Designing a minibinder for a transposase IS200-like domain

The target is a transposase IS200-like domain-containing protein from Bacteroidota.

Target sequence: MPVKRAIPPNNGMFFIIFIGYQWLSLMHTINEYDIIYKWFDHLKSNHHFINGYAIMPNQVHALISFINTTQSIDTIIGNDKRFMVYEIINRWKKI

Starting minibinder: DDELEEQFRRAFRYLFGTLKELARRNSGRRVLPIRIYFLADDEERGRKLAEVIRKTAEELREELEELGVEIVFDFVVDAD

Folding the sequences together gives this model.
């Protein structure tokens, strides 16, 4: 019996936009943009596609195709945001 | 905040080019739903920028429909 996946609205193409956060400005100030690229690598390791992106001092825009997700997009993005914020603060402390 | 909005419009236009290329490659599908998951640090700023997104999507609607793209808004304000 084919099983309908419980998360159909969580797969597909999304414009993910972070805007206005102080942690983005901090990342720019301490020049730690590789945190964003590590986030993209994490998504790729989970078989998602980064179709395009734009990174600016106070904004991140990403066009992402989510494939076979088992968590909601809210959960995925929320966890990834928390991880990036933690990492930015840790790098700032070493300065 | 004119500079923030202008930077946003530039980023959206750039990524719209990427979207057009993907829509062209998706020849077997007539409709490509794209959700906008927008996270802002402040509710007032978020609402203002969500309106910019809505207006931009409406300005592009005919072109997007010709390409088989449907934009579905998911707006989230996250002060955390």

Every structure and outcome here is a computed prediction, and nothing was measured.

What do T18I, L39V and D80N do to the starting binder?

Prediction: The ranking hardly moves, so the start remains the best design so far. In the binder's first strand, V39 still touches target Y21 but loses leucine's packing on target F18 and I77 and its backbone hydrogen bonds to target I17 and I19. I18 and N80 only graze the target. The contacts do not explain why the losses cost so little.

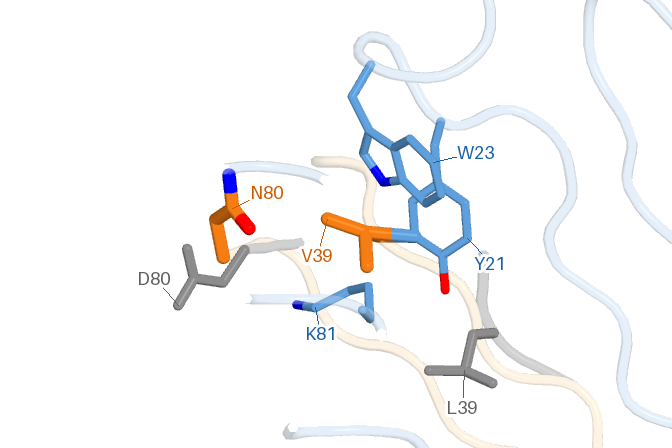
L39V and D80N near target Y21, W23 and K81, with old side chains gray (overlaid on the new pose), new ones orange and target residues blue. Throughout, dashed lines are the polar contacts of just the one model drawn; the discussion ignores those that don't recur across predictions.

How does the binder fare with A11E, Y14I and V76W?

Prediction: It ranks worse, and the substitutions are dropped. In the first helix, A11 rested on target H61, whereas E11 lies against target A54 and M56, perhaps a poor setting for a charge. I14 loses a faint contact with target Y53, while W76 reaches target K4 and R5.

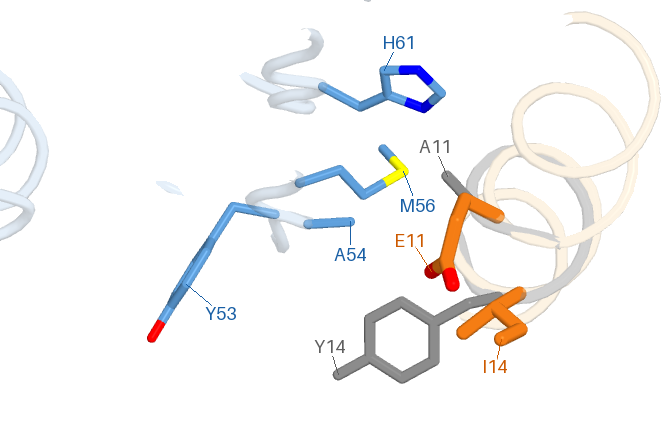
A11E and Y14I with target Y53, A54, M56 and H61.

What happens with I34V, R45L and V76L?

Prediction: Computed binding goes up, making this the best design so far. V34, in the first strand, keeps target M13 and adds target F15, which binder L19 now meets too. The smaller valine may let strand and helix settle around that ring, though L45 and L76, both only brushing the target, could also contribute.

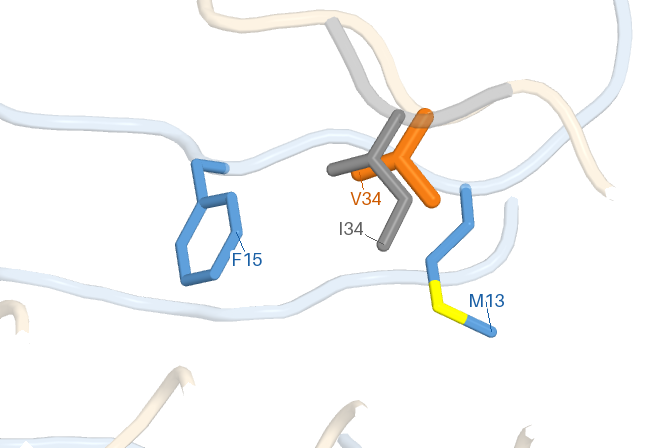
I34V beside target M13 and F15.

What follows from L15G, F38Y, L39V and D74E?

Prediction: The design falls far behind and is set aside. No reliable pose emerges, so new contacts cannot be read. Binder L15 had lain against target F15, G52, Y53 and H61, and glycine would both empty that space and loosen the helix. That is a plausible cause, but not an isolated one.

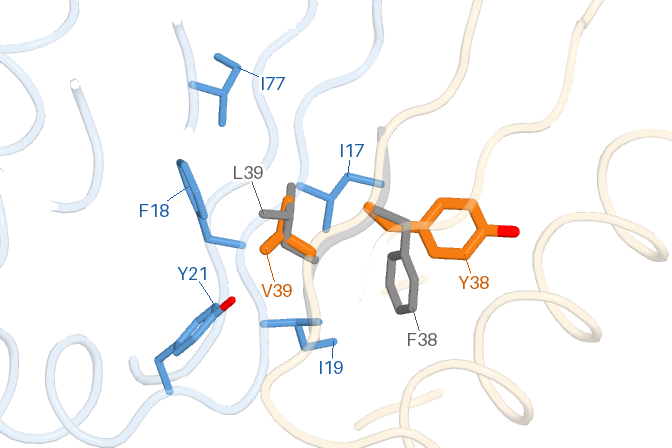
L39V and F38Y with target I17, F18, I19, Y21 and I77.

How do L49K and F75W compare with the best design so far?

Prediction: They rank worse and are not kept. K49, in the second helix, still lies on target I19, but brings a charge to a nonpolar contact. W75 finds target P2 and V3, while binder L19 and V34 lose target F15, possibly a poor trade.

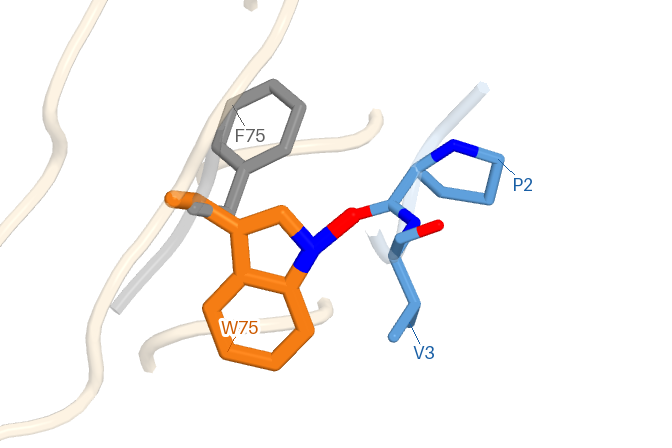
F75W beside target P2 and V3.

What about T18I together with I71L?

Prediction: The pair comes out ahead and is carried forward. T18 packed on target L63, whereas I18 just skims target N51, G52 and L63, and neither residue at 71 holds a steady target contact. The contacts leave the gain unexplained, and T18I earlier belonged to a neutral set.

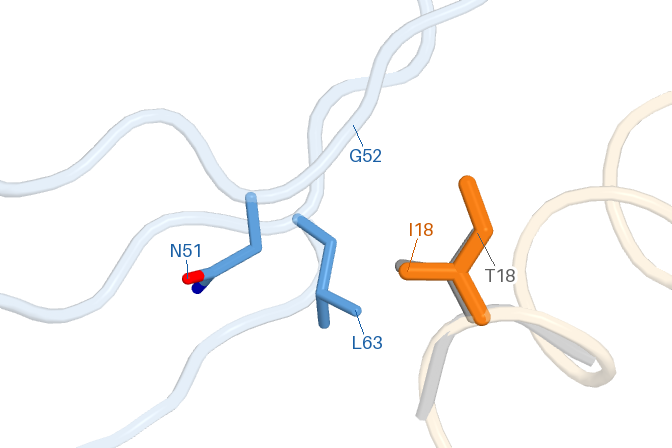
T18I near target N51, G52 and L63.

What is the effect of V34T and F38Q in the first strand?

Prediction: Computed binding goes down, and both are discarded. T34 still meets target M13 and F15, and Q38 still meets target I17 and I19. With the partners unchanged, the likely cost is pressing polar groups against hydrocarbon with no new hydrogen bonds in return.

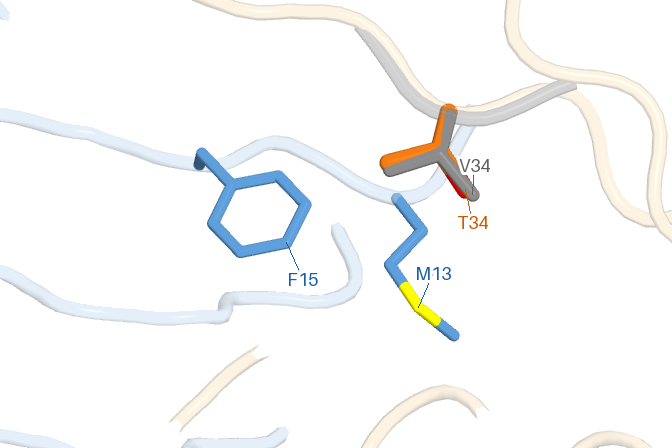
V34T with target M13 and F15.

Where do F16V and A40E leave the design?

Prediction: It ranks about level, and neither is adopted. Binder position 16 is marginal to target F15 with either side chain. E40 leans on target I19 in place of alanine's backbone hydrogen bond to target Y21, and binder D41 loses its backbone bond to target I19, so this end of the strand seems tolerant.

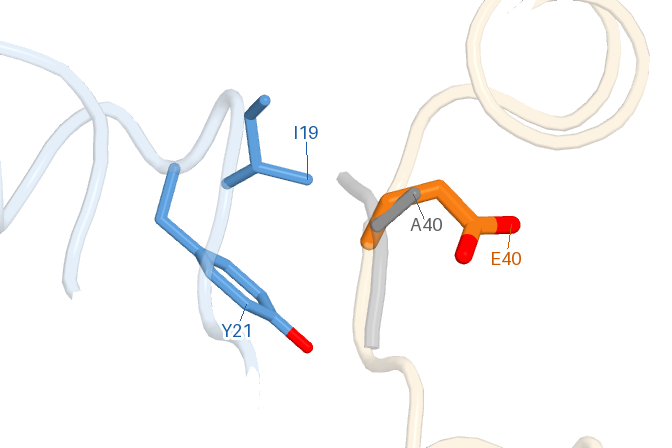
A40E near target I19 and Y21.

What comes of L4I, R35E, A40V and D78Q?

Prediction: There is no clear change, so the best design so far stands. I4 keeps leucine's contacts with target I19, N58 and Q59, and V40 adds packing on target I19. Q78 swaps a salt bridge to target K81 for backbone hydrogen bonds. E35 preserves the backbone pairing with target M13 and F15 despite its reversed charge, suggesting that the main chain matters most there.

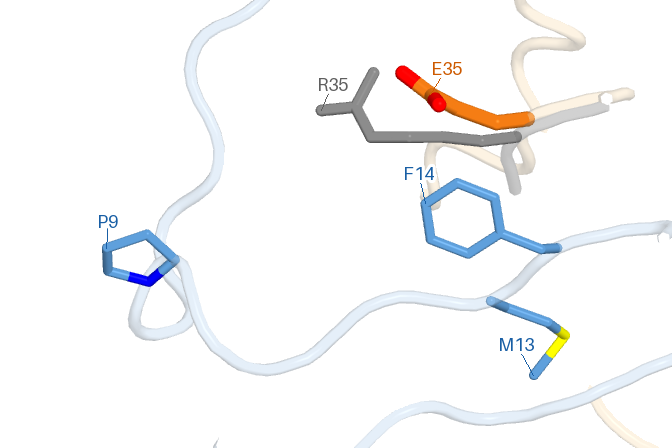
R35E with target P9, M13 and F14.

How does the binder respond to F8Y, F12R and L49N?

Prediction: It ranks far worse, and the set is dropped. Y8 leaves target I17, I19 and H61 for target M56, N58 and Q59. R12 moves from target F15 to H61, N49 stays on target I19, and binder L4 loses its hold. Added polarity appears to displace the first helix from its hydrophobic bed.

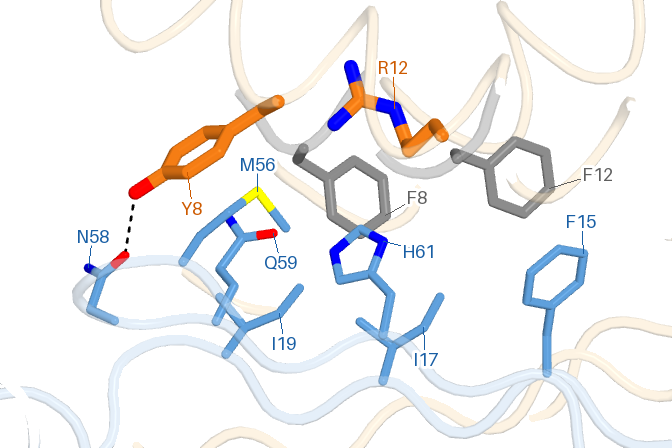
F8Y and F12R with target F15, I17, I19, M56, N58, Q59 and H61.

What do L15Y, R35F and Y37K bring?

Prediction: Computed binding drops steeply, and none is kept. Y15 gains hydrogen bonds to the backbone of target A54 and H61, but its bulk may shift the helix, as binder A11 loses target H61. F35 keeps arginine's contacts. K37 forms a salt bridge with target D74 but gives up target I73 and I77. The new polar bonds seem not to repay the lost packing.

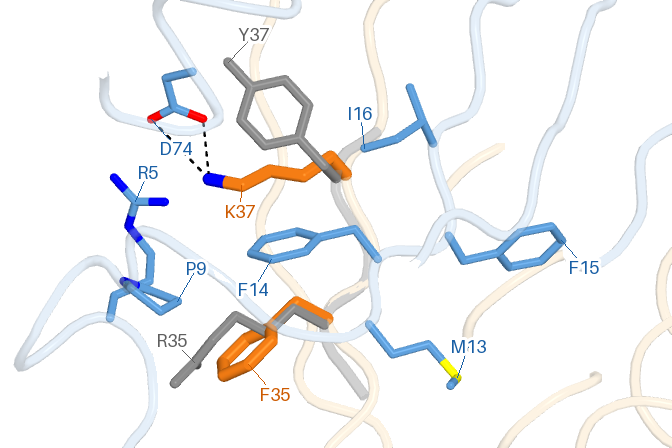
Y37K and R35F with target F14, F15, I16 and D74.

What happens when L19P is combined with A40K?

Prediction: The design comes out far behind and is abandoned. Binder residue 19 shifts from target F15 to L63, and K40 loses the backbone bond to target Y21. Proline lacks the amide hydrogen a helix needs, and a distorted helix could explain why binder L4 and F8 also leave target I19.

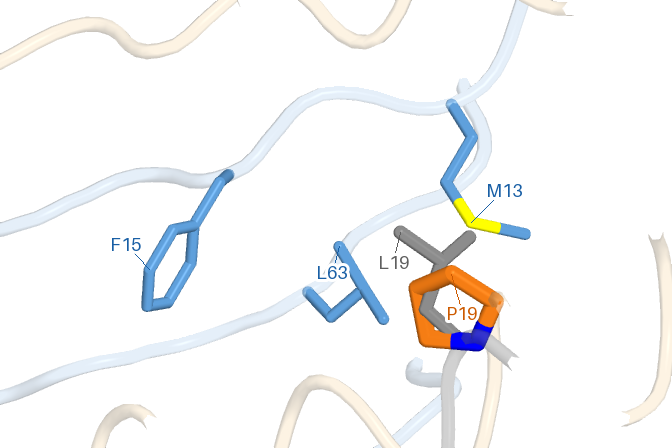
L19P near target M13, F15 and L63.

How do F12W and L45Y fare?

Prediction: They rank worse and go no further. Binder F12 packed on target F15, but W12 only grazes target I17 and H61, and binder F8 loses target I19. Y45 remains peripheral, near target G20. Tryptophan may be too large for the space phenylalanine filled.

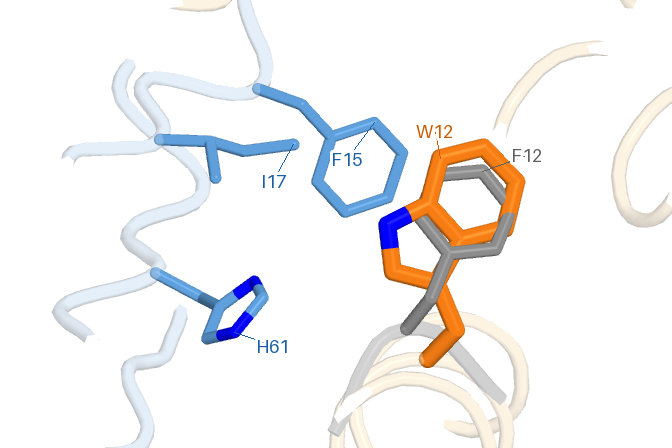
F12W with target F15, I17 and H61.

What results from R35G, D41P, V72Q and D80N?

Prediction: The design moves ahead and becomes the best design so far. G35 sheds packing on target P9 and F14 but keeps its backbone pairing. P41 stays against target G20 and Y21, without the backbone bond to target I19, and may stiffen its loop. N80 gains a backbone hydrogen bond to target K81, while Q72 has no steady target contact. No single substitution can be credited.

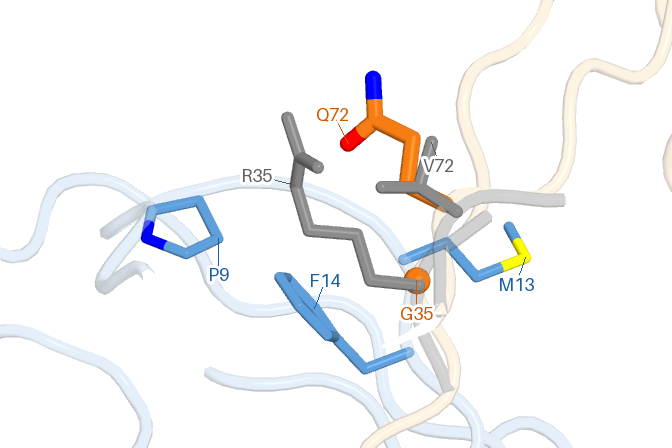
R35G and V72Q, with target P9, M13 and F14 drawn.

What do F8Y, Y14K, V34L and L45F do?

Prediction: The ranking is far worse, and they are discarded. K14 bonds to the backbone of target Y53, L34 adds target F14, and F45 packs on target I19 and G20. Y8, however, loses target I17 and I19, as it did before. Its hydroxyl may be unwelcome between those isoleucines, though it is never tested alone.

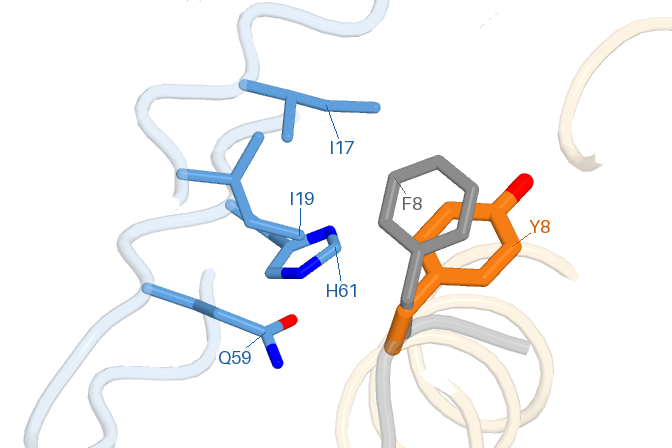
F8Y with target I17, I19, Q59 and H61.

Where do P33A, R47V and D74M place the binder?

Prediction: Computed binding is essentially unchanged, and they are not carried forward. A33, like proline, only brushes target M13. V47 loses arginine's contact with target V3, and binder residue 74 moves from target A6 to F14. These outlying contacts appear to carry little weight.

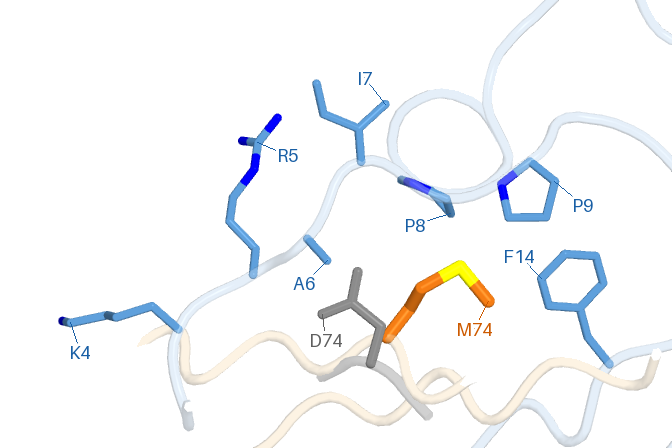
D74M with target residues K4 through P9 and F14.

What is the effect of Y37L and A40V?

Prediction: The design ranks better and takes over as the best design so far. L37 keeps the backbone pairing with target F15 and I17 and the packing on target I16 and I77, exchanging target D74 for I73. Leucine plausibly suits this cluster of isoleucines. V40 retains the backbone bond to target Y21, and its share of the gain is unknown.

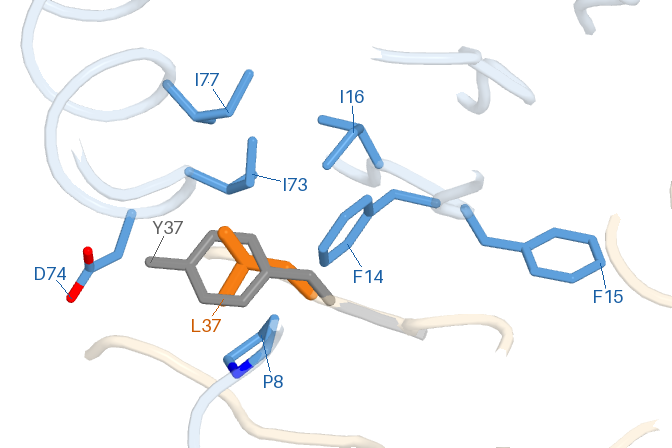
Y37L with target I16, I73, D74 and I77.

How do L22I, F38L and D78S compare?

Prediction: They come out about even and are not adopted. I22 keeps target M13 and N51, L38 covers target I17 and adds I19, and S78 replaces the salt bridge to target K81 with a hydrogen bond. Position 38 seems to need hydrophobic character more than a ring.

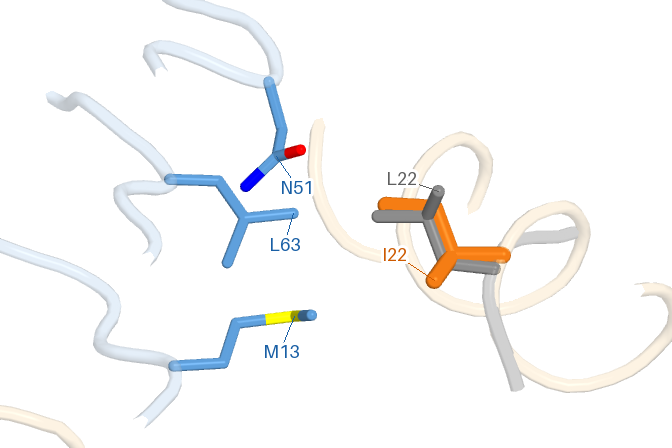
L22I beside target M13, N51 and L63.

What follows from Y14F, F16H, L39P and L76F?

Prediction: Computed binding falls sharply, and the set is dropped. F14, H16 and F76 of the binder only skim the target. P39 keeps target F18 but loses target Y21, I77 and K81, along with the backbone pairing to target I17 and I19. Valine once lost that pairing at little cost, so proline may do further harm by bending the strand.

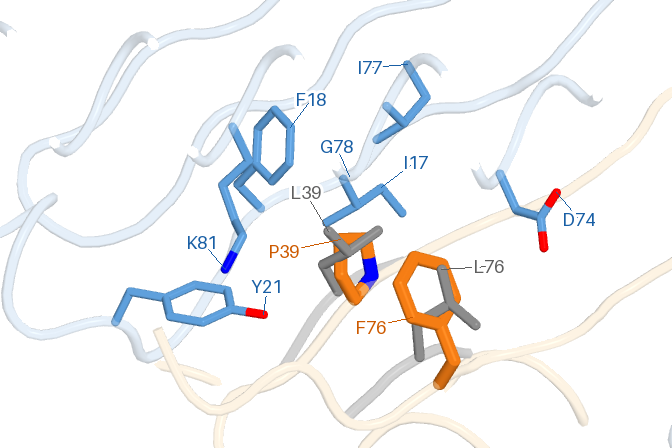
L39P and L76F with target I17, F18, Y21, D74, I77 and K81.

The best design overall is the one reached with Y37L and A40V, which also carries T18I, I34V, R35G, D41P, R45L, I71L, V72Q, V76L and D80N. It ranks far better than the start, with a confidently predicted interface.

Final sequence: DDELEEQFRRAFRYLFGILKELARRNSGRRVLPVGILFLVPDEELGRKLAEVIRKTAEELREELEELGVELQFDFLVDAN

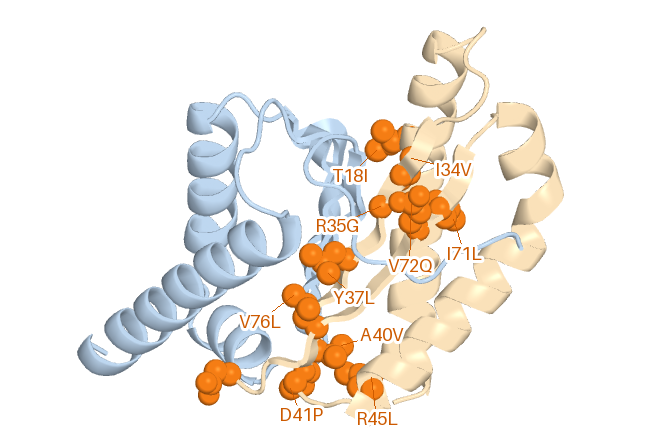
The final complex, with the target pale blue, the binder pale orange and side chains that differ from the start as orange spheres.

Since substitutions always came in groups, preferences at single positions are inferences. The predictions favor a binder strand whose positions 35, 37 and 39 pair backbone to backbone with target M13, F15, I17 and I19. Position 35 needs no side chain, while leucines at 37 and 39 suit the surface around target I16, F18, Y21, I73 and I77. Positions 34, 38 and 49 do best when nonpolar.

Alongside the strand, the predictions favor an intact helix with phenylalanines at 8 and 12 and leucines at 15 and 19, covering target F15, I17, I19 and H61. They weigh against polar or oversized side chains on this face, glycine at 15, and proline at 19 or 39. Extra hydrogen bonds or salt bridges are poor compensation when that hydrophobic packing is lost.